# Designing a nanobody against a tetratricopeptide repeat protein

Target, a tetratricopeptide repeat protein from Cellvibrionaceae: MELKILIEEADRFYKLGLLSDAEGKYRKIIEKYPDYYEAWLKMGNIFIRTDQLDAAVLAYETCTAQAPEDVRCWNNLALARVKQGVHTLDNGKSKVLVGTQAYMDLDEFQVKLIKILSSE

Starting nanobody binder, numbered sequentially along its chain: EVQLVESGGGLVQAGGSLRLSCVASGIIVRTYTLAWYRQPPGNERDWVATITGSATLYADSVKGRFTVSRDNAKNTLYLQMNSLEPEDTATYYCWDNNNKIWGQGTLVTVSS

Predicted starting complex, target first:
């Protein structure tokens, strides 16, 4: 039951919020059990919580490629990409003057995307 | 039938460069999630890099020195390895994440 022990260790660190340690444990799992796609799902979750969106998207895409039937992989991938959209609009807002119509339009659209992320 | 064939391994001096190839058949390299792993002599397998349809992620130990790329016309995955160190000595494997298939590996030896 070596895999089960590794999962329990990684999950314990994750639940305690020790995300750097949890990431290291899940990385060990992908190295030893590259066909255990749930390790990539957990890596993606860690990357979201540590604001590493590009890495999160890669992790969830790796998950969907191996387990296309697991809805969690697809849903989390979609949410990660919506969050990338929010960051794109942050960048857009930083390039225009506060108080202009362009700024307000970008902000309004961003608020809509943020509501999606909040509603599940 | 899915096959992955690695090549390009060999002996290289520290600080040198080498490019590995993974020629694929039975899959489409452009859209598949593929990875490089390596196994140092007498040690456990290490993850090196994964490439998806939209992104690439590298292990910290190779970031900045190694680059993964695709040649869609040749249905081939590449690993460009620069600034090689003796600890990069390993058999390098291509992994098809979609079908869970390994290549046969190519040996890289980095001498000091």
């Amino acid at each position: 039951m070596e895999l089960k022990i590794l999962i329990e260790e990684a999950d314990r660190f994750y639940k305690l919020g020790l995300l750097s340690d949890a990431e290291g444990k899940y990385r060990k799992i992908i190295e030893k059990y590259p066909d255990y796609y749930e390790a990539w799902l957990k890596m993606g979750n860690i990357f979201i919580r540590t604001d590493q969106l590009d890495a999160a998207v890669l992790a969830y895409e790796t998950c969907t490629a191996q387990a296309p039937e697991d809805v969690r992989c697809w849903n989390n991938l979609a949410l990660a990409r919506v969050k990338q959209g929010v960051h794109t609009l942050d960048n857009g807002k930083s390039k225009v003057l506060v108080g202009t119509q362009a700024y307000m339009d970008l902000d309004e659209f961003q608020v809509k995307l943020i509501k999606i992320l909040s509603s599940e | 039938e899915v096959q992955l064939v690695e090549s390009g391994g060999g002996l290289v001096q520290a600080g040198g460069s080498l490019r590995l190839s993974c020629v694929a058949s039975g899959i489409i390299v452009r859209t598949y999630t593929l990875a490089w792993y390596r196994q140092p002599p007498g040690n456990e397998r290490d993850w090196v890099a994964t490439i998806t349809g939209s992104a690439t992620l590298y292990a910290d130990s190779v970031k900045g020195r190694f680059t993964v790329s695709r040649d869609n016309a040749k249905n081939t995955l590449y690993l460009q390895m620069n600034s090689l160190e003796p600890e990069d000595t390993a058999t390098y494997y291509c992994w098809d994440n979609n079908n869970k298939i390994w290549g046969q590996g190519t040996l890289v030896t980095v001498s000091s």

Every structure and change in binding described here is a computational prediction, not an experimental observation.

## 1. T33→I and L57→P

Q: Binder T33 in CDR1 rests against target T62, while binder L57 in CDR2 packs against target F47, A55 and L58. What happens with T33→I and L57→P?

A: Predicted affinity falls sharply from the starting design, which is kept. No reliable pose emerges, so the new contacts are unknown. Proline probably covers the hydrophobic patch poorly and may distort the backbone, while the larger isoleucine could crowd its site.

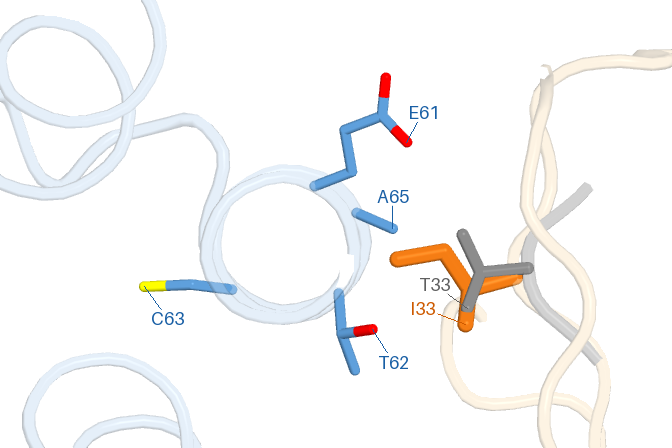
T33→I overlaid on the earlier pose near target E61, T62 and A65, with the old side chain gray, the new one orange and target residues blue. These views use one predicted model apiece and draw its polar contacts as dashes; a bond that most other predictions lack is treated as absent in the text.

## 2. T33→Y and T56→K

Q: Binder T33 contacts target T62, and binder T56 in CDR2 only grazes target L58. How does a design with T33→Y and T56→K compare?

A: It is far inferior to the start by the score, and the model cannot place it with confidence. A tyrosine ring may need more room than position 33 offers, though the added lysine could also contribute.

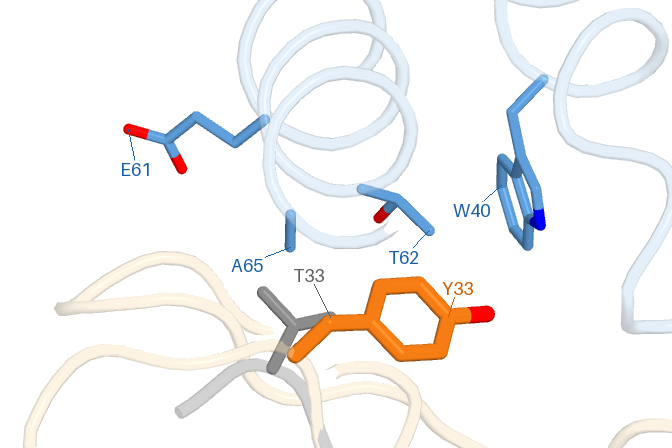
T33→Y superimposed on the earlier pose, beside target W40, E61, T62 and A65.

## 3. T52→V and N98→D

Q: In CDR2, binder T52 lies against target L58 and E61, hydrogen bonding to the glutamate. In CDR3, binder N98 touches target A65. What follows from T52→V and N98→D?

A: A large predicted loss follows, with no dependable pose. Both mutations roughly preserve shape, which points to chemistry as the cause. Valine lacks the hydroxyl that bonds to target E61, and aspartate brings negative charge toward an already acidic surface.

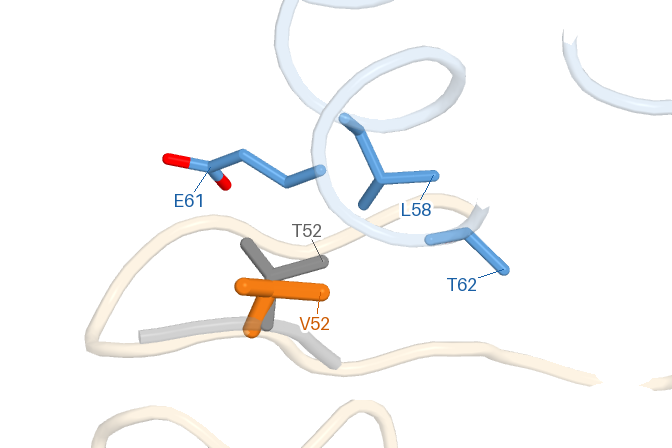
T52→V overlaid on the earlier pose, with target L58, E61 and T62.

## 4. L57→V and K100→V

Q: Binder L57 covers target F47, A55 and L58, and binder K100 in CDR3 lies along target D35 and Q66. What do L57→V and K100→V do?

A: Predicted affinity falls far below that of the start, and the binding position becomes uncertain. Although hydrophobic, valine may be too short to replace leucine on this patch. At position 100 it also gives up a positive charge near target D35.

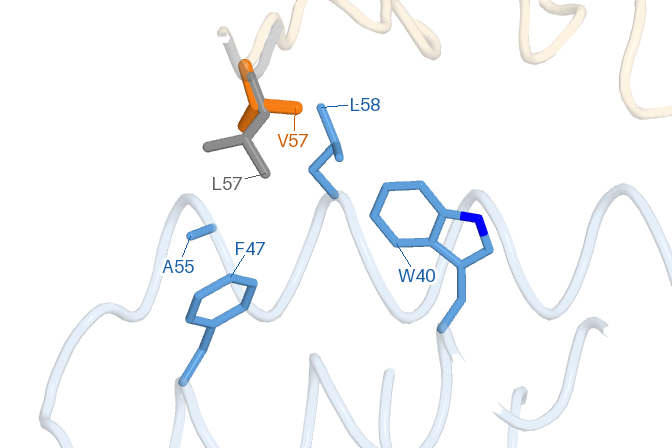
L57→V placed on the earlier pose among target W40, F47, A55 and L58.

## 5. T56→P and L57→Y

Q: Binder T56 brushes target L58, while its neighbor L57 sits against target F47, A55 and L58. How does CDR2 respond to T56→P and L57→Y?

A: By the score, this design is far inferior to the start. With no trustworthy pose, the reasons are inferred: proline restricts the backbone, and tyrosine puts a broad ring with a polar tip where leucine fits.

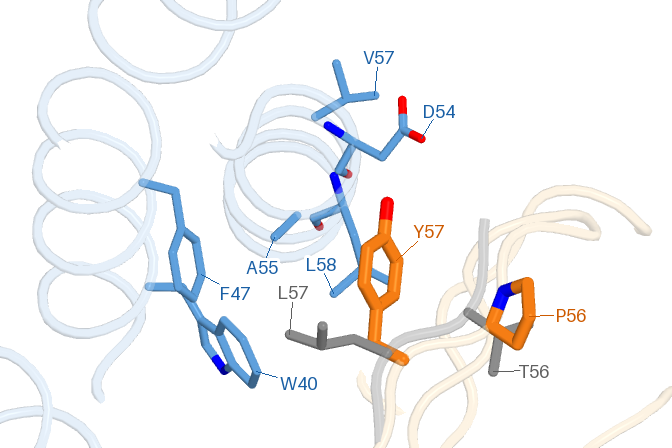
T56→P and L57→Y overlaid on the earlier pose near target F47, D54, A55 and L58.

## 6. Y32→N and N99→R

Q: Neither binder Y32 in CDR1 nor binder N99 in CDR3 keeps a steady contact with the target. What is the effect of Y32→N and N99→R?

A: Predicted affinity rises, making this the best design so far, and both mutations carry forward. Neither new residue touches the target consistently, but nearby contacts shift. Binder N97 now packs against target T62 and Q66 while losing its hydrogen bond to the T62 backbone, and binder K100 gains one to the backbone of target Q66. The loops may settle differently, though the contacts do not reveal which mutation is responsible.

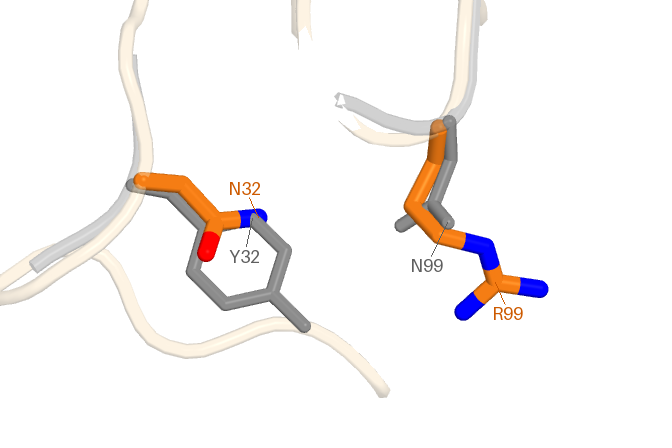
Y32→N and N99→R, with no target residue near enough to be drawn.

## 7. A59→K and N98→L

Q: Binder A59 in CDR2 just reaches target R27, and binder N98 rests on target A65. Where do A59→K and N98→L lead?

A: They bring a large predicted loss relative to design 6, and no convincing pose. Lysine may be repelled by target R27, while leucine removes a polar amide that could help shape CDR3.

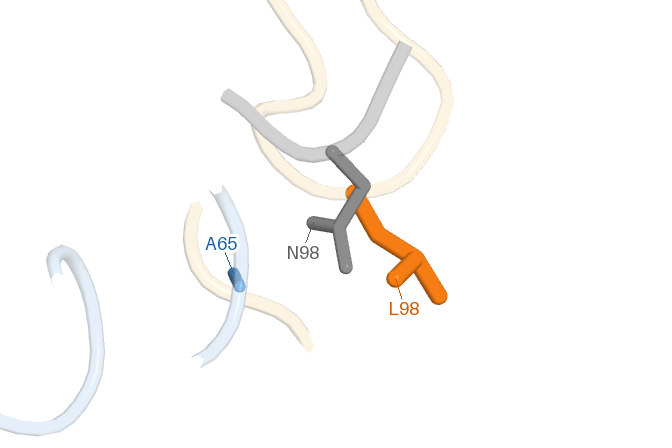
N98→L beside target A65.

## 8. S54→K and W95→Q

Q: Binder S54 in CDR2 hydrogen bonds to target E61 and R81 in design 6. Binder W95 in CDR3 lies against target P34 and D35. What comes of S54→K and W95→Q?

A: Predicted affinity falls steeply, leaving the pose unresolved. Glutamine cannot offer the broad ring that tryptophan presents to proline. Lysine might attract target E61, but it is probably too long for serine's place and approaches the positive target R81.

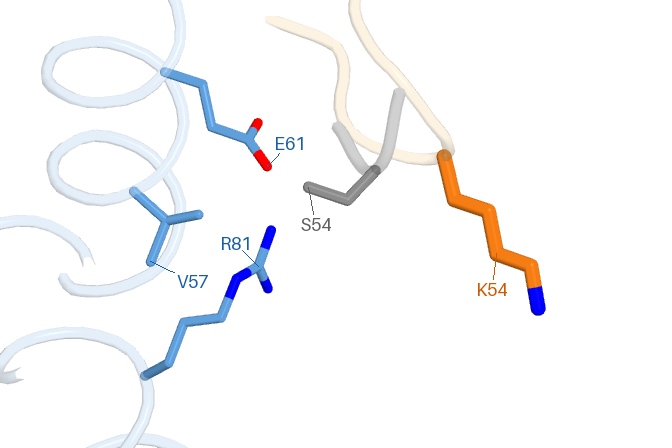
S54→K superimposed on the earlier pose, with target V57, E61 and R81.

## 9. L57→S and A59→G

Q: Binder L57 contacts target F47 and L58, and binder A59 lightly touches target R27. How do the smaller residues of L57→S and A59→G fare?

A: The design is far inferior to design 6 by the score and has no reliable placement. Small, polar serine likely leaves the hydrophobic patch uncovered, and glycine may loosen the neighboring backbone.

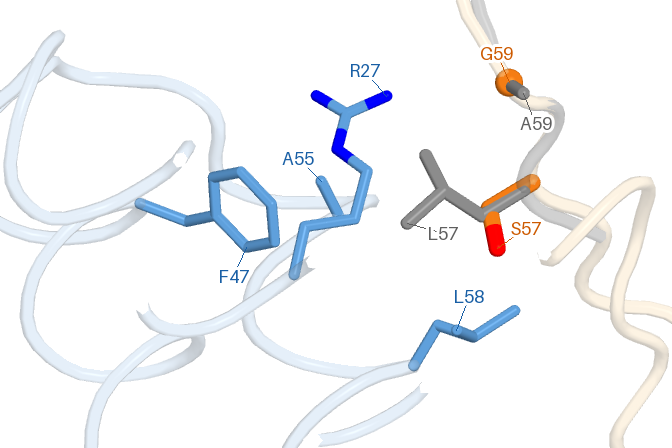
L57→S and A59→G overlaid on the earlier pose near target R27, F47 and L58.

## 10. T33→N and T50→W

Q: Binder T33 meets target T62, and binder T50 in CDR2 meets target L58. What changes with T33→N and T50→W?

A: The predicted loss is large, and the model finds no dependable arrangement. Both replacements are bigger than threonine, tryptophan especially so, and they may prevent a close approach to the target helix.

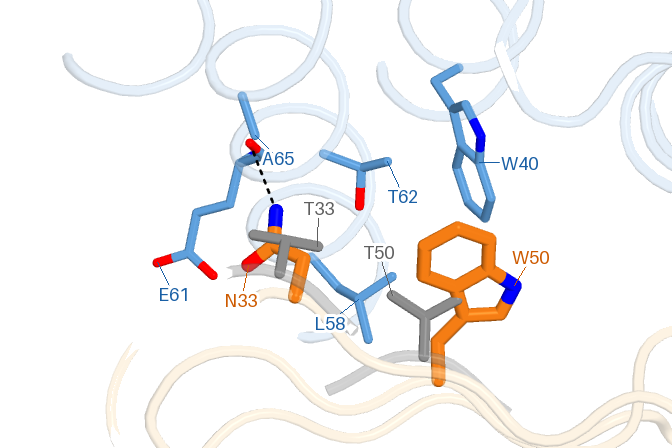
T33→N and T50→W with target W40, L58, E61 and T62.

## 11. T56→I and L57→R

Q: Binder T56 skims target L58, and binder L57 packs against target F47 and L58. What do T56→I and L57→R produce?

A: Predicted affinity falls far below that of design 6, without a credible pose. Burying arginine's charge against phenylalanine and leucine would probably be costly. Every replacement of binder L57 so far accompanies a loss, although none is tested alone.

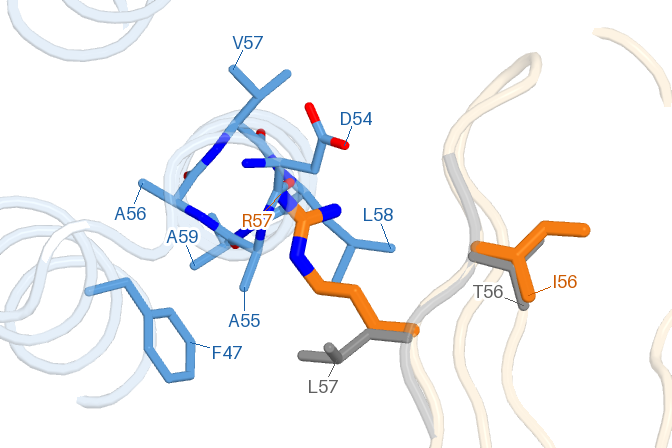
T56→I and L57→R placed on the earlier pose beside target F47, D54, A55 and L58.

## 12. S54→N and K100→A

Q: Binder S54 hydrogen bonds to target E61 and R81. Binder K100 touches target D35 and Q66 and bonds to the latter's backbone. How does a design with S54→N and K100→A rank?

A: It is far inferior by the score, and its pose is uncertain. Alanine has neither lysine's reach nor its charge. Asparagine can form hydrogen bonds, but perhaps not at the spacing that serine provides.

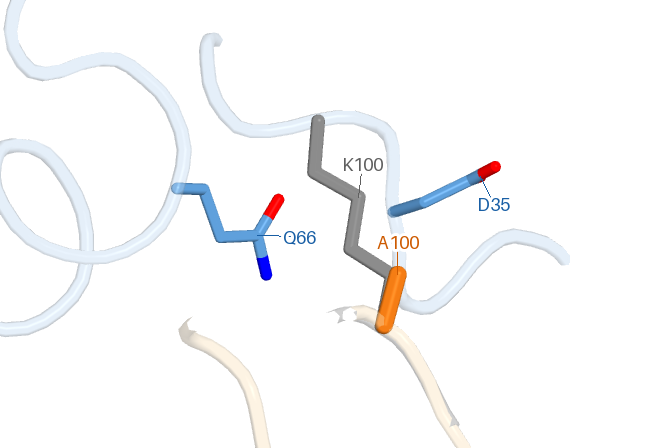
K100→A overlaid on the earlier pose, next to target D35 and Q66.

## 13. N97→D and N98→F

Q: Binder N97 in CDR3 sits against target T62 and Q66, hydrogen bonding to the glutamine, and binder N98 touches target A65. What happens after N97→D and N98→F?

A: There is a large predicted loss, with no trustworthy complex to inspect. Aspartate lacks the hydrogen bond donor of asparagine's side chain and adds a negative charge, while phenylalanine may fit poorly beside target A65.

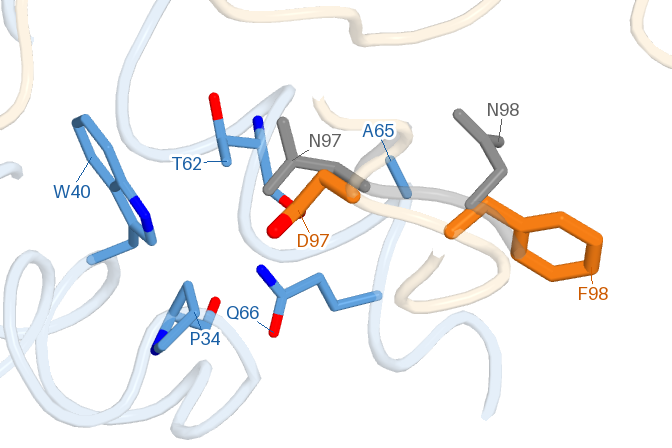
N97→D and N98→F superimposed on the earlier pose near target T62, A65 and Q66.

## 14. T56→G and K100→Y

Q: Binder T56 has only a glancing contact with target L58. Binder K100 lies along target D35 and Q66, bonding to the Q66 backbone. What results from T56→G and K100→Y?

A: Against design 6, predicted affinity falls sharply, and no clear pose is found. A rigid, neutral tyrosine probably cannot reproduce lysine's interactions, and glycine may make CDR2 too flexible.

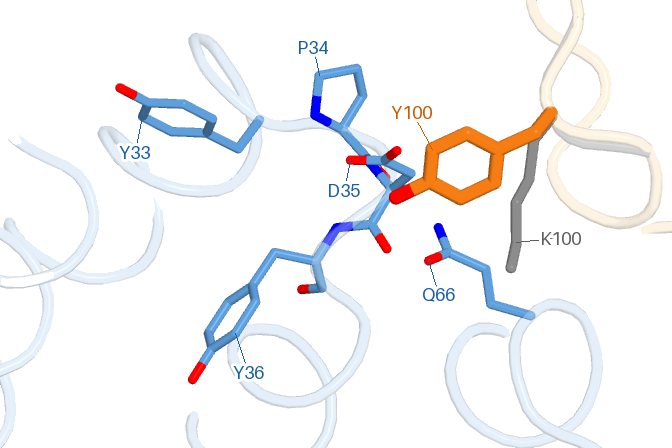
K100→Y overlaid on the earlier pose, with target P34, D35 and Q66.

## 15. I28→R and T33→V

Q: In CDR1, binder I28 has no lasting target contact, while binder T33 rests against target T62. How do I28→R and T33→V fare?

A: The design is superior to design 6 by the score and becomes the best design so far, so both mutations stay. Binder V33 keeps the contact with target T62 and adds one with target A65. Valine is about the size of threonine, so it may improve packing without crowding. Binder R28 makes no steady contact, but an indirect contribution cannot be excluded.

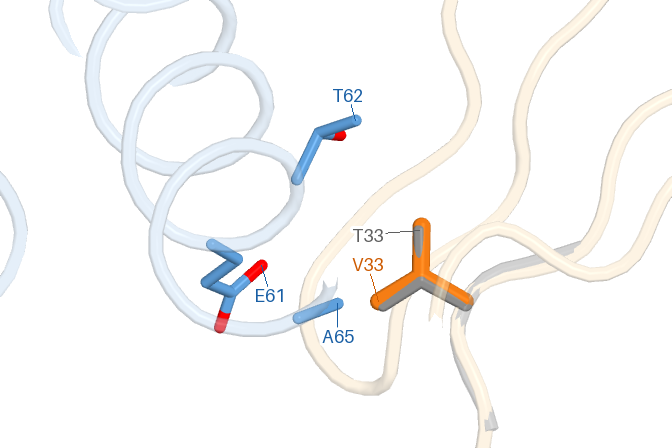
T33→V beside target E61, T62 and A65.

## 16. S54→A and N98→E

Q: In design 15, binder S54 hydrogen bonds to target E61, and binder N98 lies against target A65. What is the effect of S54→A and N98→E?

A: The result is a large predicted loss, and the binder cannot be placed reliably. Alanine removes the hydroxyl that bonds to target E61, and the new glutamate may be repelled by acidic target residues. Either could account for the outcome.

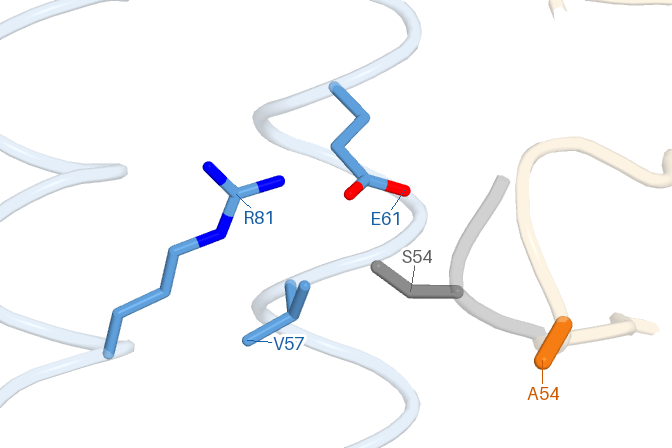
S54→A near target V57, E61 and R81.

## 17. Y58→R and K100→R

Q: Binder Y58 in CDR2 grazes target R27, and binder K100 packs against target Q66 and hydrogen bonds to its backbone. What follows from Y58→R and K100→R?

A: Predicted affinity falls far below that of design 15. Binder R100 retains the hydrogen bond but loses the packing, and binder R58 holds no steady contact. These modest changes hardly explain so large a loss. Repulsion from target R27, or a structural role for the tyrosine, may contribute.

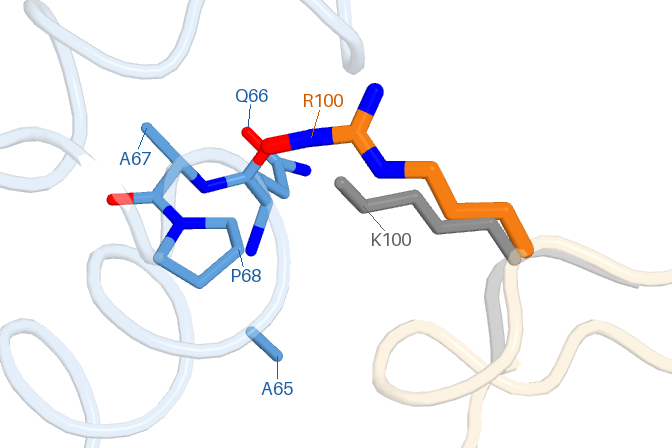
K100→R near target A65, Q66 and P68, with the old binder overlaid on the new pose.

## 18. V33→R and A55→N

Q: Binder V33 contacts target T62 and A65, and binder A55 in CDR2 rests on target L58. What do V33→R and A55→N bring?

A: This design is far inferior to design 15 by the score, and it adopts a different pose. Binder R33 forms salt bridges with target D35 and E69, bonds to the backbones of target D35 and Q66, and leans on target Y37. Binder N55 merely brushes target P68 and E69. Arginine probably cannot fit the original site, and attractive contacts elsewhere need not make up for the displacement.

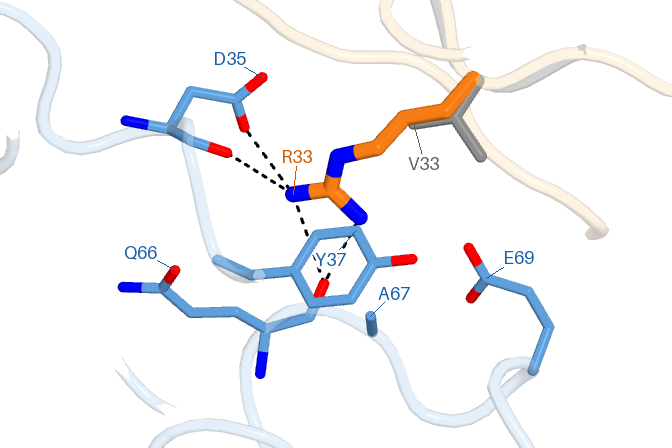
V33→R with target D35, Y37, Q66 and E69, the old binder superimposed on the new pose.

## 19. V33→S and G53→S

Q: Binder V33 sits against target T62 and A65, and binder G53 in CDR2 just reaches target E61. How does a design with V33→S and G53→S compare?

A: It shows a predicted gain over design 15, and both mutations are kept. Binder S33 gives up target A65 but still packs against target T62 and now hydrogen bonds to it. Binder S53, like the glycine, only grazes target E61.

Elsewhere, binder T50 takes over from binder W47 in touching target W40, binder A55 reaches target D54, and the backbone of binder Y58 bonds to target R27. The small serine at position 33 may let the surfaces settle together, though the two mutations' effects cannot be separated.

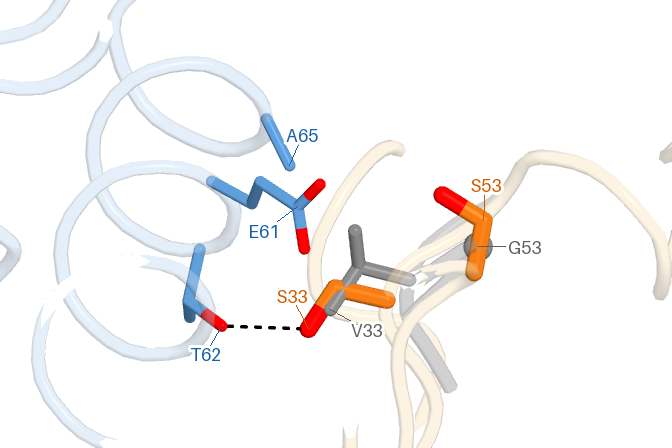
V33→S and G53→S beside target E61, T62 and A65.

## The resulting design

Design 19 is the best overall and is far superior to the start by the score, with a confidently predicted interface. Relative to the start, it carries I28→R, Y32→N, T33→S, G53→S and N99→R.

Final sequence: EVQLVESGGGLVQAGGSLRLSCVASGIRVRTNSLAWYRQPPGNERDWVATITSSATLYADSVKGRFTVSRDNAKNTLYLQMNSLEPEDTATYYCWDNNRKIWGQGTLVTVSS

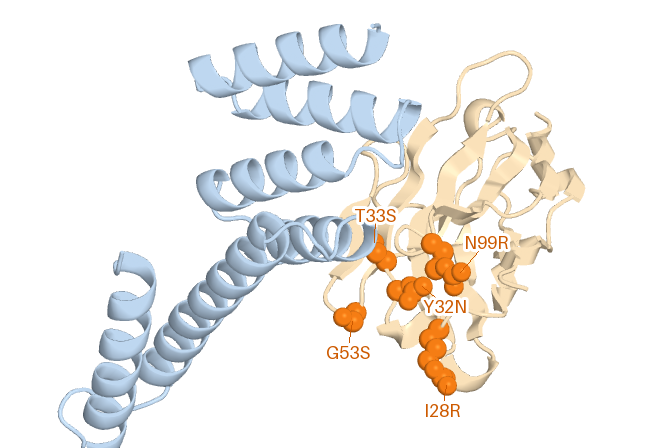
The whole final complex, with the target pale blue, the binder pale orange and side chains that differ from the start as orange spheres.

## What this target wants from a binder

The predictions favor hydrophobic packing surrounded by short polar side chains. Because all mutations come in pairs, preferences at single positions remain inferences.

Leucine at binder position 57 suits the patch formed by target W40, F47 and L58. Binder W95 and the framework aromatics Y37 and W102 cover target P34, while binder W47 lies against target R27, I30 and E31. These framework positions are untested.

Along the target helix, the predictions favor compact binder residues T50 and A55 against target L58, and the hydroxyls of binder T52 and S54 for target E61. Binder position 33 does best with a small residue, serine or valine, facing target T62. In CDR3, binder N97, N98 and K100 are favored around target A65 and Q66.

Changes to avoid include anything larger than threonine or valine at binder position 33, a bulky ring at 50, replacing L57 or K100, removing the hydroxyls at 52 and 54, and adding acidic or large hydrophobic residues at 97 and 98. The predictions leave more room for change at binder positions 28, 32, 53 and 99, which have little or no direct contact with the target.